Interviewer: The target is an ABM domain-containing protein from Pseudoalteromonas: MSNNAIEIVQFQLQENADLAQFEAANAAFQSFIDQQPGVLYRSLAKLADAHSYVDVVYFETMTDAKRIGDAFMENPICQQFAQLIEKDTVKLERYNAVSQTPCEQSA

The starting minibinder is: SSPEEILEIIIKALKKAKKKLGKPEPFAKEYVEVLDGSIVALIERAYEDEAFKKLVKKEKKSKDPEIKFYIDQLLDILFYLKIRNN

Predicted complex (target, then binder):
């Protein structure tokens, strides 16, 4: 079994959210993510209906996932991203990875 | 207790917490740090009930600015608790 963790967050943007503002906020959030130890991969995906998203993040451990979640709540850049989300649409779940495709390269 | 009575209790507690914090828009973490643990537990339990969720969704669009403000604060607290508790 892997010690890796997967966090899946489903959400919708606020009704009046500016998409250009969201793209900029996401880019800044990606830079925050890139600096965090223990993040293996992140993919923000959009459902075809135009305003529903899923954010999938792979972590080295569940402890990394929880630590980074706490840091998210205190970081102004992360909060600029979060303020564009319709909070009552958020579904957040964390999973322990059971299996995954082996990676032959690492950074 | 009805969803309306529960929401009234929660909003009163949020008003009291905001007054203690002395800020126009406290962060969710700051609310949770000063709220009674029984109120935090009530918030979590209430939001698992579908009738309560529907009431929150309705009141999010309230024309009363005070109600709308505290519903927004409640939703921020619920978001914070999701991150903290998972």
């Amino acid at each position: 079994m892997s010690n890796n963790a997967i966090e899946i967050v489903q959400f919708q943007l606020q009704e009046n959210a500016d998409l250009a503002q969201f793209e900029a906020a996401n880019a800044a959030f990606q830079s925050f993510i890139d600096q965090q130890p223990g993040v293996l991969y992140r993919s923000l995906a959009k459902l075809a209906d135009a305003h529903s998203y899923v954010d999938v993040v792979y972590f080295e451990t569940m402890t990394d996932a929880k630590r980074i979640g706490d840091a998210f709540m205190e970081n102004p850049i992360c909060q600029q991203f979060a303020q564009l989300i319709e909070k009552d649409t958020v579904k957040l779940e964390r999973y322990n990875a059971v299996s995954q495709t082996p990676c032959e390269q690492s950074a | 207790s009805s969803p309306e009575e529960i929401l009234e209790i929660i909003i009163k507690a949020l008003k009291k917490a905001k007054k203690k914090l002395g800020k126009p828009e406290p962060f969710a973490k700051e609310y949770v740090e000063v709220l009674d643990g029984s109120i935090v537990a009530l918030i979590e339990r209430a939001y698992e009930d579908e009738a309560f969720k529907k009431l929150v969704k309705k009141e999010k669009k309230s024309k009363d600015p005070e109600i709308k403000f505290y519903i927004d604060q409640l939703l921020d607290i619920l978001f914070y608790l999701k991150i903290r508790n998972n």

All structures and effects on binding here are computed, not measured. What does D76P do in the binder's fifth helix?

Designer: Predicted binding is weaker. Asp76 forms a salt bridge with the target's Lys87, and the variant cannot be placed confidently on the target. Proline removes the charge and may also distort the helix.

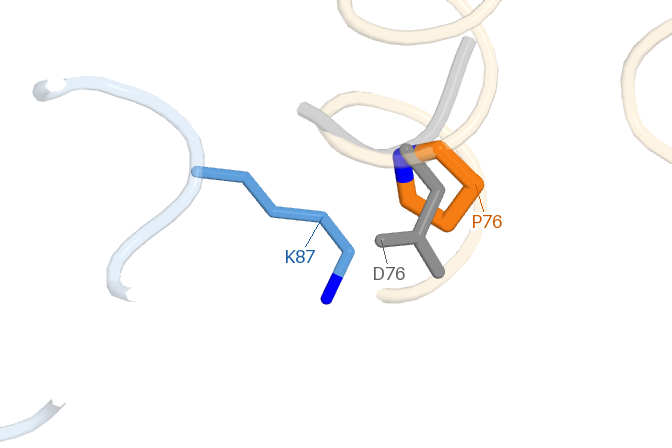
D76P beside target Lys87, with the old side chain gray, the new one orange and target residues blue. Each close-up shows one of several predicted models, with close polar atoms joined by dashes; the description keeps to bonds found in a majority of the models.

Interviewer: And K82W, in the same helix?

Designer: It ranks lower. Lys82 hydrogen-bonds to the backbone of target Val90, whereas tryptophan leaves the binding geometry uncertain. Its large ring may not fit there.

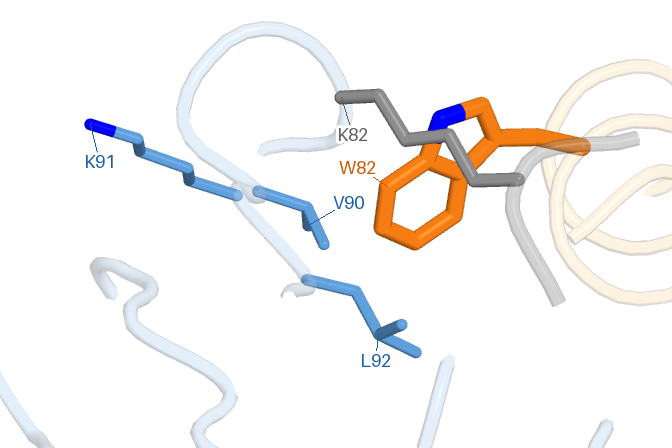
K82W with target Val90, Lys91 and Leu92.

Interviewer: What about Y47G, in the third helix?

Designer: That is predicted to be neutral, so the parent, our best design so far, stays. Tyr47 only grazes target Asp88 and glycine makes no consistent contact, so little seems to be lost.

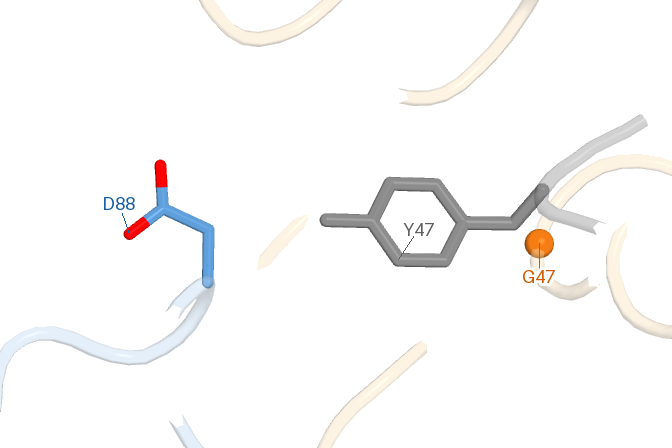
Y47G near target Asp88.

Interviewer: How does F79H fare in the fifth helix?

Designer: Predicted binding is much weaker. Phe79 rests against target Phe72, Met73, Lys87 and Val90, and no reliable complex emerges with histidine. A polar ring probably suits this largely hydrophobic patch poorly.

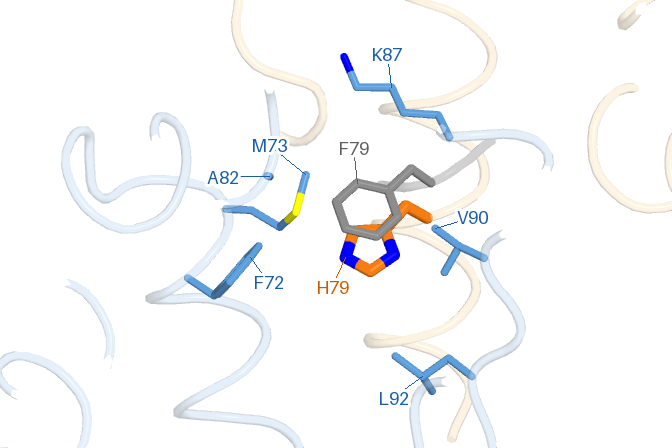
F79H among target Phe72, Met73, Lys87 and Val90.

Interviewer: And L75F, a turn earlier?

Designer: The ranking hardly moves, and leucine stays. Leu75 brushes target Lys87 and Asp88; phenylalanine lies against Asp88, to no apparent advantage.

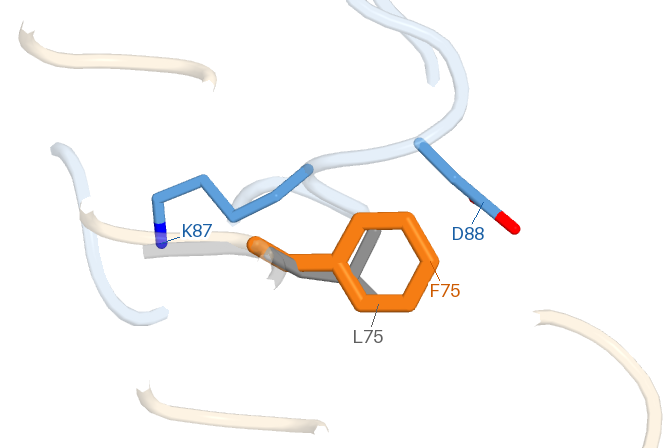
L75F beside target Lys87 and Asp88.

Interviewer: What happens with K57R, in the fourth helix?

Designer: Predicted binding is stronger, and this variant becomes the parent. Lys57 scarcely reaches target Asp88, but arginine forms a salt bridge with it, probably helped by its longer reach and broad charged tip. Binder Tyr47 also settles against Asp88, while binder Asn86 loses its packing against target Arg94.

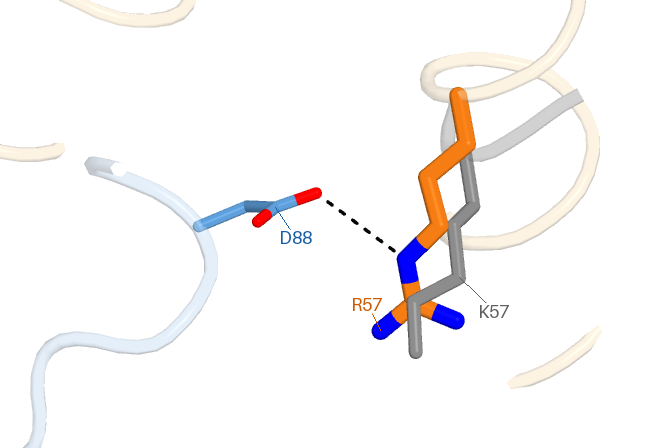
K57R with target Asp88.

Interviewer: And K60V, further along that helix?

Designer: The calculation disfavors it. Lys60 makes a salt bridge with target Glu86, which short, uncharged valine cannot replace. That loss may be why the binder's placement becomes uncertain.

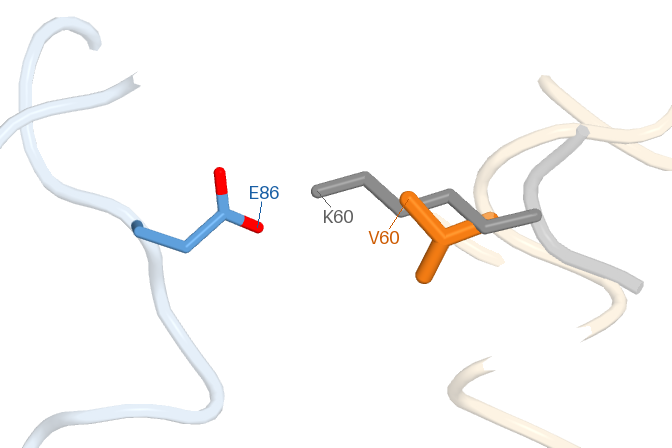
K60V beside target Glu86.

Interviewer: What does Y47R do?

Designer: It is predicted to be deleterious. In this parent, Tyr47 both lies against target Asp88 and hydrogen-bonds to it, while arginine finds no lasting contact. A positive charge near an acidic residue does not guarantee a salt bridge.

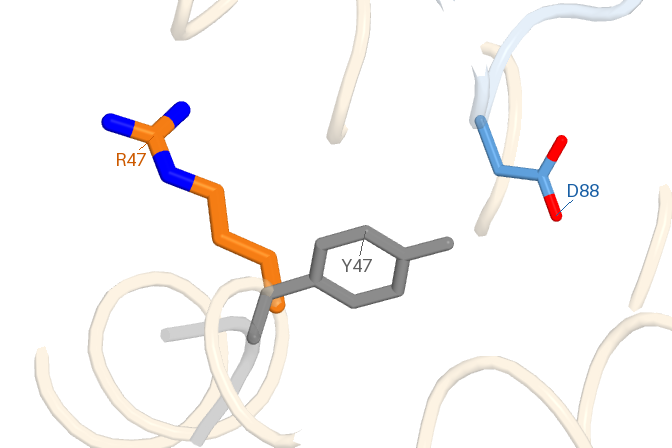
Y47R near target Asp88.

Interviewer: How about N86Y, in the loop at the binder's C-terminus?

Designer: It ranks far lower. Asn86 sits against target Leu92 and makes a backbone hydrogen bond to target Arg94. Tyrosine yields no dependable arrangement, perhaps because its ring is too bulky beside that strand.

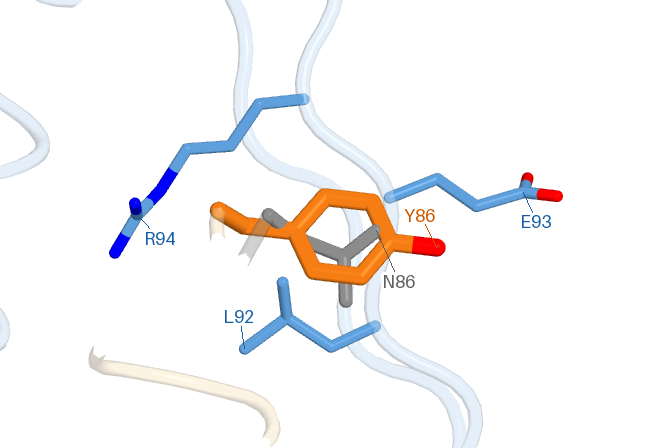
N86Y with target Leu92, Glu93 and Arg94.

Interviewer: And I83W, in the fifth helix?

Designer: Predicted binding is about the same, so isoleucine stays. Ile83 contacts target Gly69, Phe72 and Met73, with a backbone hydrogen bond to Arg94. Tryptophan keeps Gly69 and Met73 but trades the others for target Val9, Val90 and Leu92, apparently an even exchange.

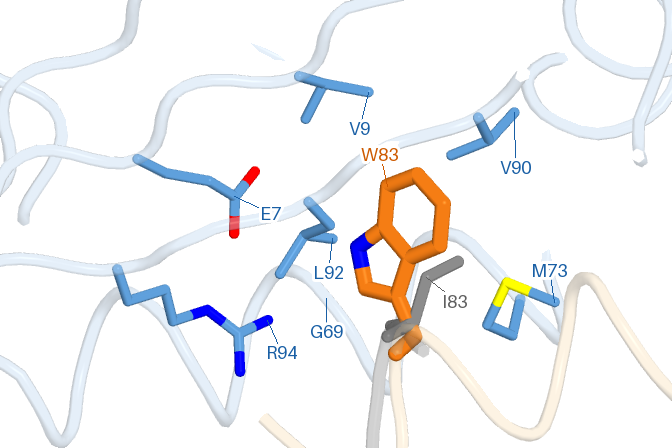
I83W among target Val9, Gly69, Met73, Val90, Leu92 and Arg94.

Interviewer: Where does K82F rank?

Designer: Far lower than the parent. Lys82 here lies along target Val90 as well as bonding to its backbone, and with phenylalanine the complex is poorly defined. The rigid ring cannot make that bond and may crowd the site.

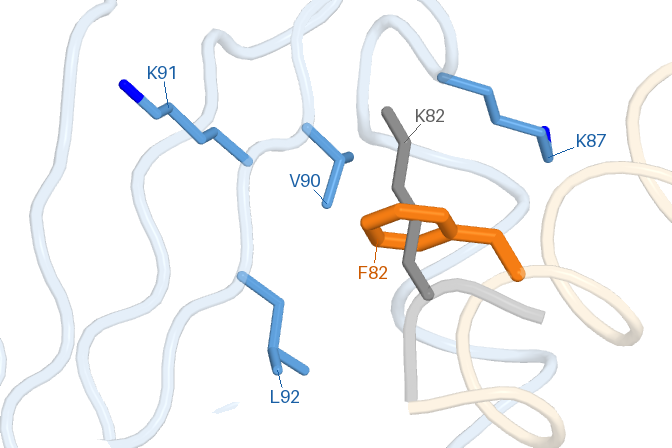
K82F beside target Lys87, Val90, Lys91 and Leu92.

Interviewer: What about N86W?

Designer: It is strongly disfavored by the calculation. Asparagine's contacts with target Leu92 and Arg94 give way to an uncertain placement. As with tyrosine, an aromatic ring seems ill suited here.

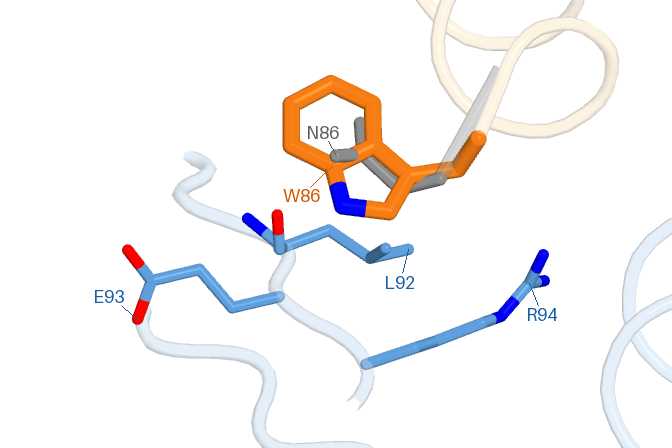
N86W with target Leu92, Glu93 and Arg94.

Interviewer: How does R57Q compare?

Designer: Predicted binding is weaker. The salt bridge to target Asp88 becomes a hydrogen bond from neutral glutamine. Binder Lys60 picks up a salt bridge to Asp88, but binder Tyr47 loses its packing there, and the rearrangement apparently falls short of replacing arginine.

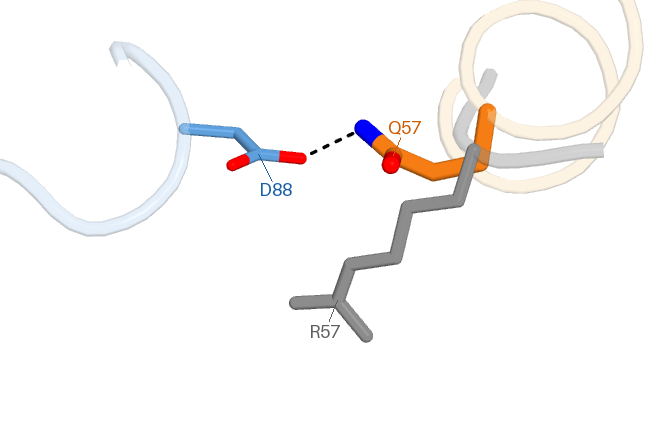
R57Q beside target Asp88.

Interviewer: And K82V?

Designer: This substitution is predicted to be neutral, and lysine is kept. Valine gives up the hydrogen bond to target Val90 and only skims Val90 and Leu92. That bond therefore looks dispensable, which points to bulk or shape as the trouble with phenylalanine and tryptophan.

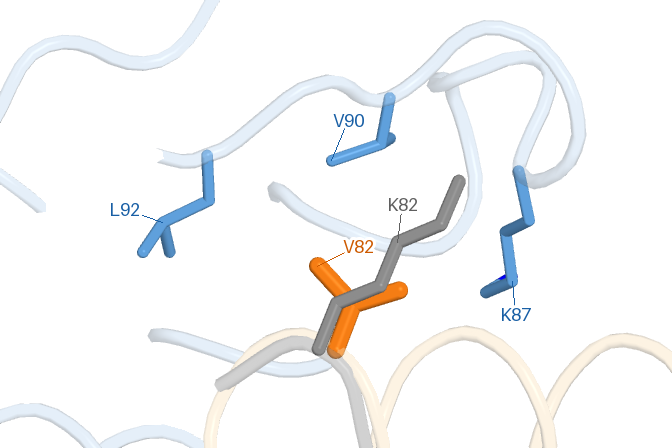
K82V near target Lys87, Val90 and Leu92.

Interviewer: What does N86L give?

Designer: A lower rank. Asparagine engages target Leu92 and Arg94, whereas the leucine variant has no convincing docked position. The two side chains are similar in size, so polarity may matter here too.

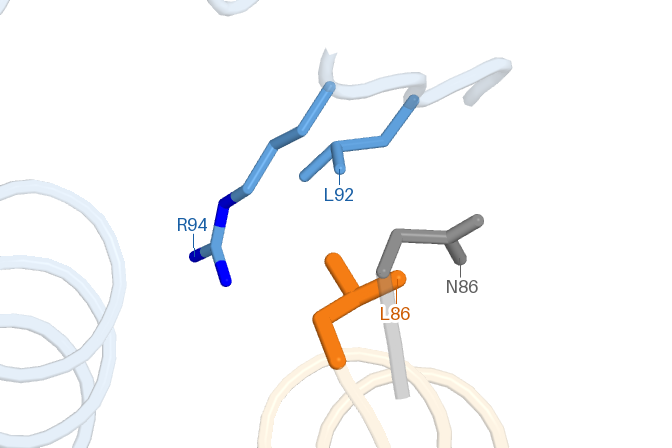
N86L with target Leu92 and Arg94.

Interviewer: And N86R?

Designer: It is predicted to be deleterious. Arginine keeps the packing against target Leu92 and the backbone bond to Arg94, adding a hydrogen bond to Leu92's backbone and a salt bridge with target Glu93. These contacts do not explain the result.

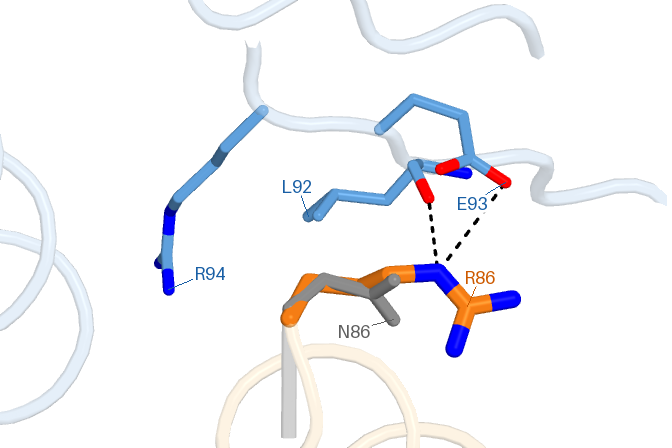
N86R beside target Leu92, Glu93 and Arg94.

Interviewer: What happens with F79L?

Designer: Predicted binding is much stronger, making this the parent. Leucine keeps phenylalanine's contacts with target Met73, Lys87 and Val90 but lets go of Phe72 and Ala82. Meanwhile, binder Asp76 comes against target Met73, and binder Leu78 against target Asp88. A smaller, still hydrophobic side chain may let the whole helix seat better.

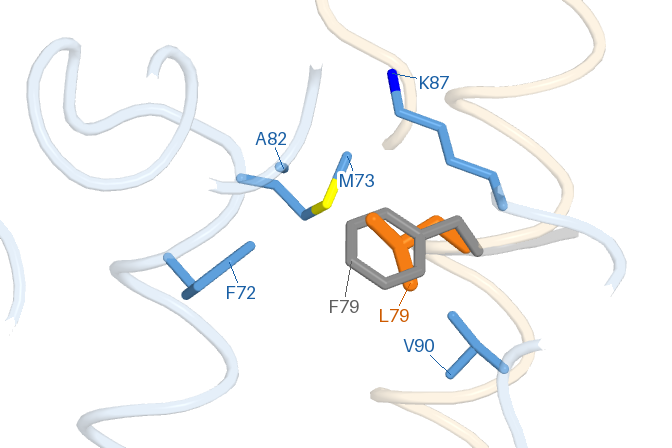
F79L among target Phe72, Met73, Ala82, Lys87 and Val90.

Interviewer: How does Y47F fare?

Designer: It ranks higher and is carried forward. Both rings rest against target Asp88, and binder Lys53 now does too. Removing the hydroxyl may let neighboring side chains settle while preserving the ring contact that arginine loses.

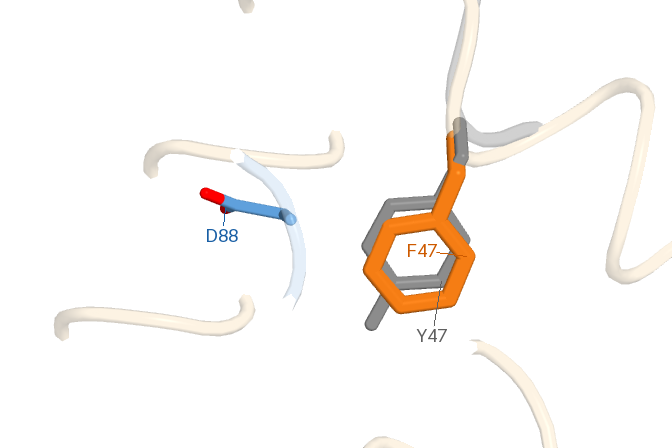
Y47F beside target Asp88.

Interviewer: Which design ranks highest overall?

Designer: The one carrying Y47F+K57R+F79L. Its predicted binding is much stronger than the starting design's, and its interface is modelled with confidence. Its sequence is: SSPEEILEIIIKALKKAKKKLGKPEPFAKEYVEVLDGSIVALIERAFEDEAFKKLVRKEKKSKDPEIKFYIDQLLDILLYLKIRNN

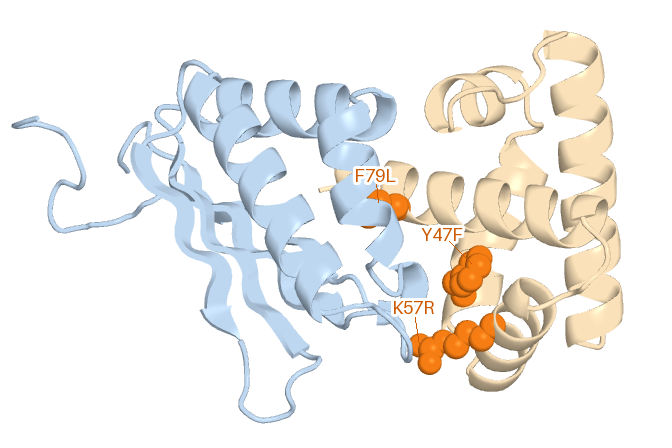
The final complex, with the target pale blue, the binder pale orange and the side chains changed by Y47F+K57R+F79L as orange spheres.

Interviewer: So what does this target want from a binder?

Designer: The predictions favor a helix that lays hydrophobic side chains on the patch around target Met73 and Val90, using binder Leu79, Tyr80 and Ile83. Position 79 is selective, with leucine ranking far above phenylalanine and histidine far below it. Positions 83 and 75 tolerate tryptophan and phenylalanine, respectively, without gain.

Around that patch, they favor complementary charges: binder Arg57 for target Asp88, binder Lys60 for target Glu86, and binder Asp76 for target Lys87. Phenylalanine is preferred at binder position 47, beside target Asp88. Lysine or valine serves at 82, and small, polar asparagine at 86 outranks every replacement tried.

The calculations argue against aromatic rings at binder positions 82 and 86, proline at 76, arginine at 47, and giving up the charge at 57 or 60. They also suggest that fit matters more than extra contacts: binder Arg86 adds interactions and ranks lower, while Leu79 touches less of the target than phenylalanine and ranks far higher.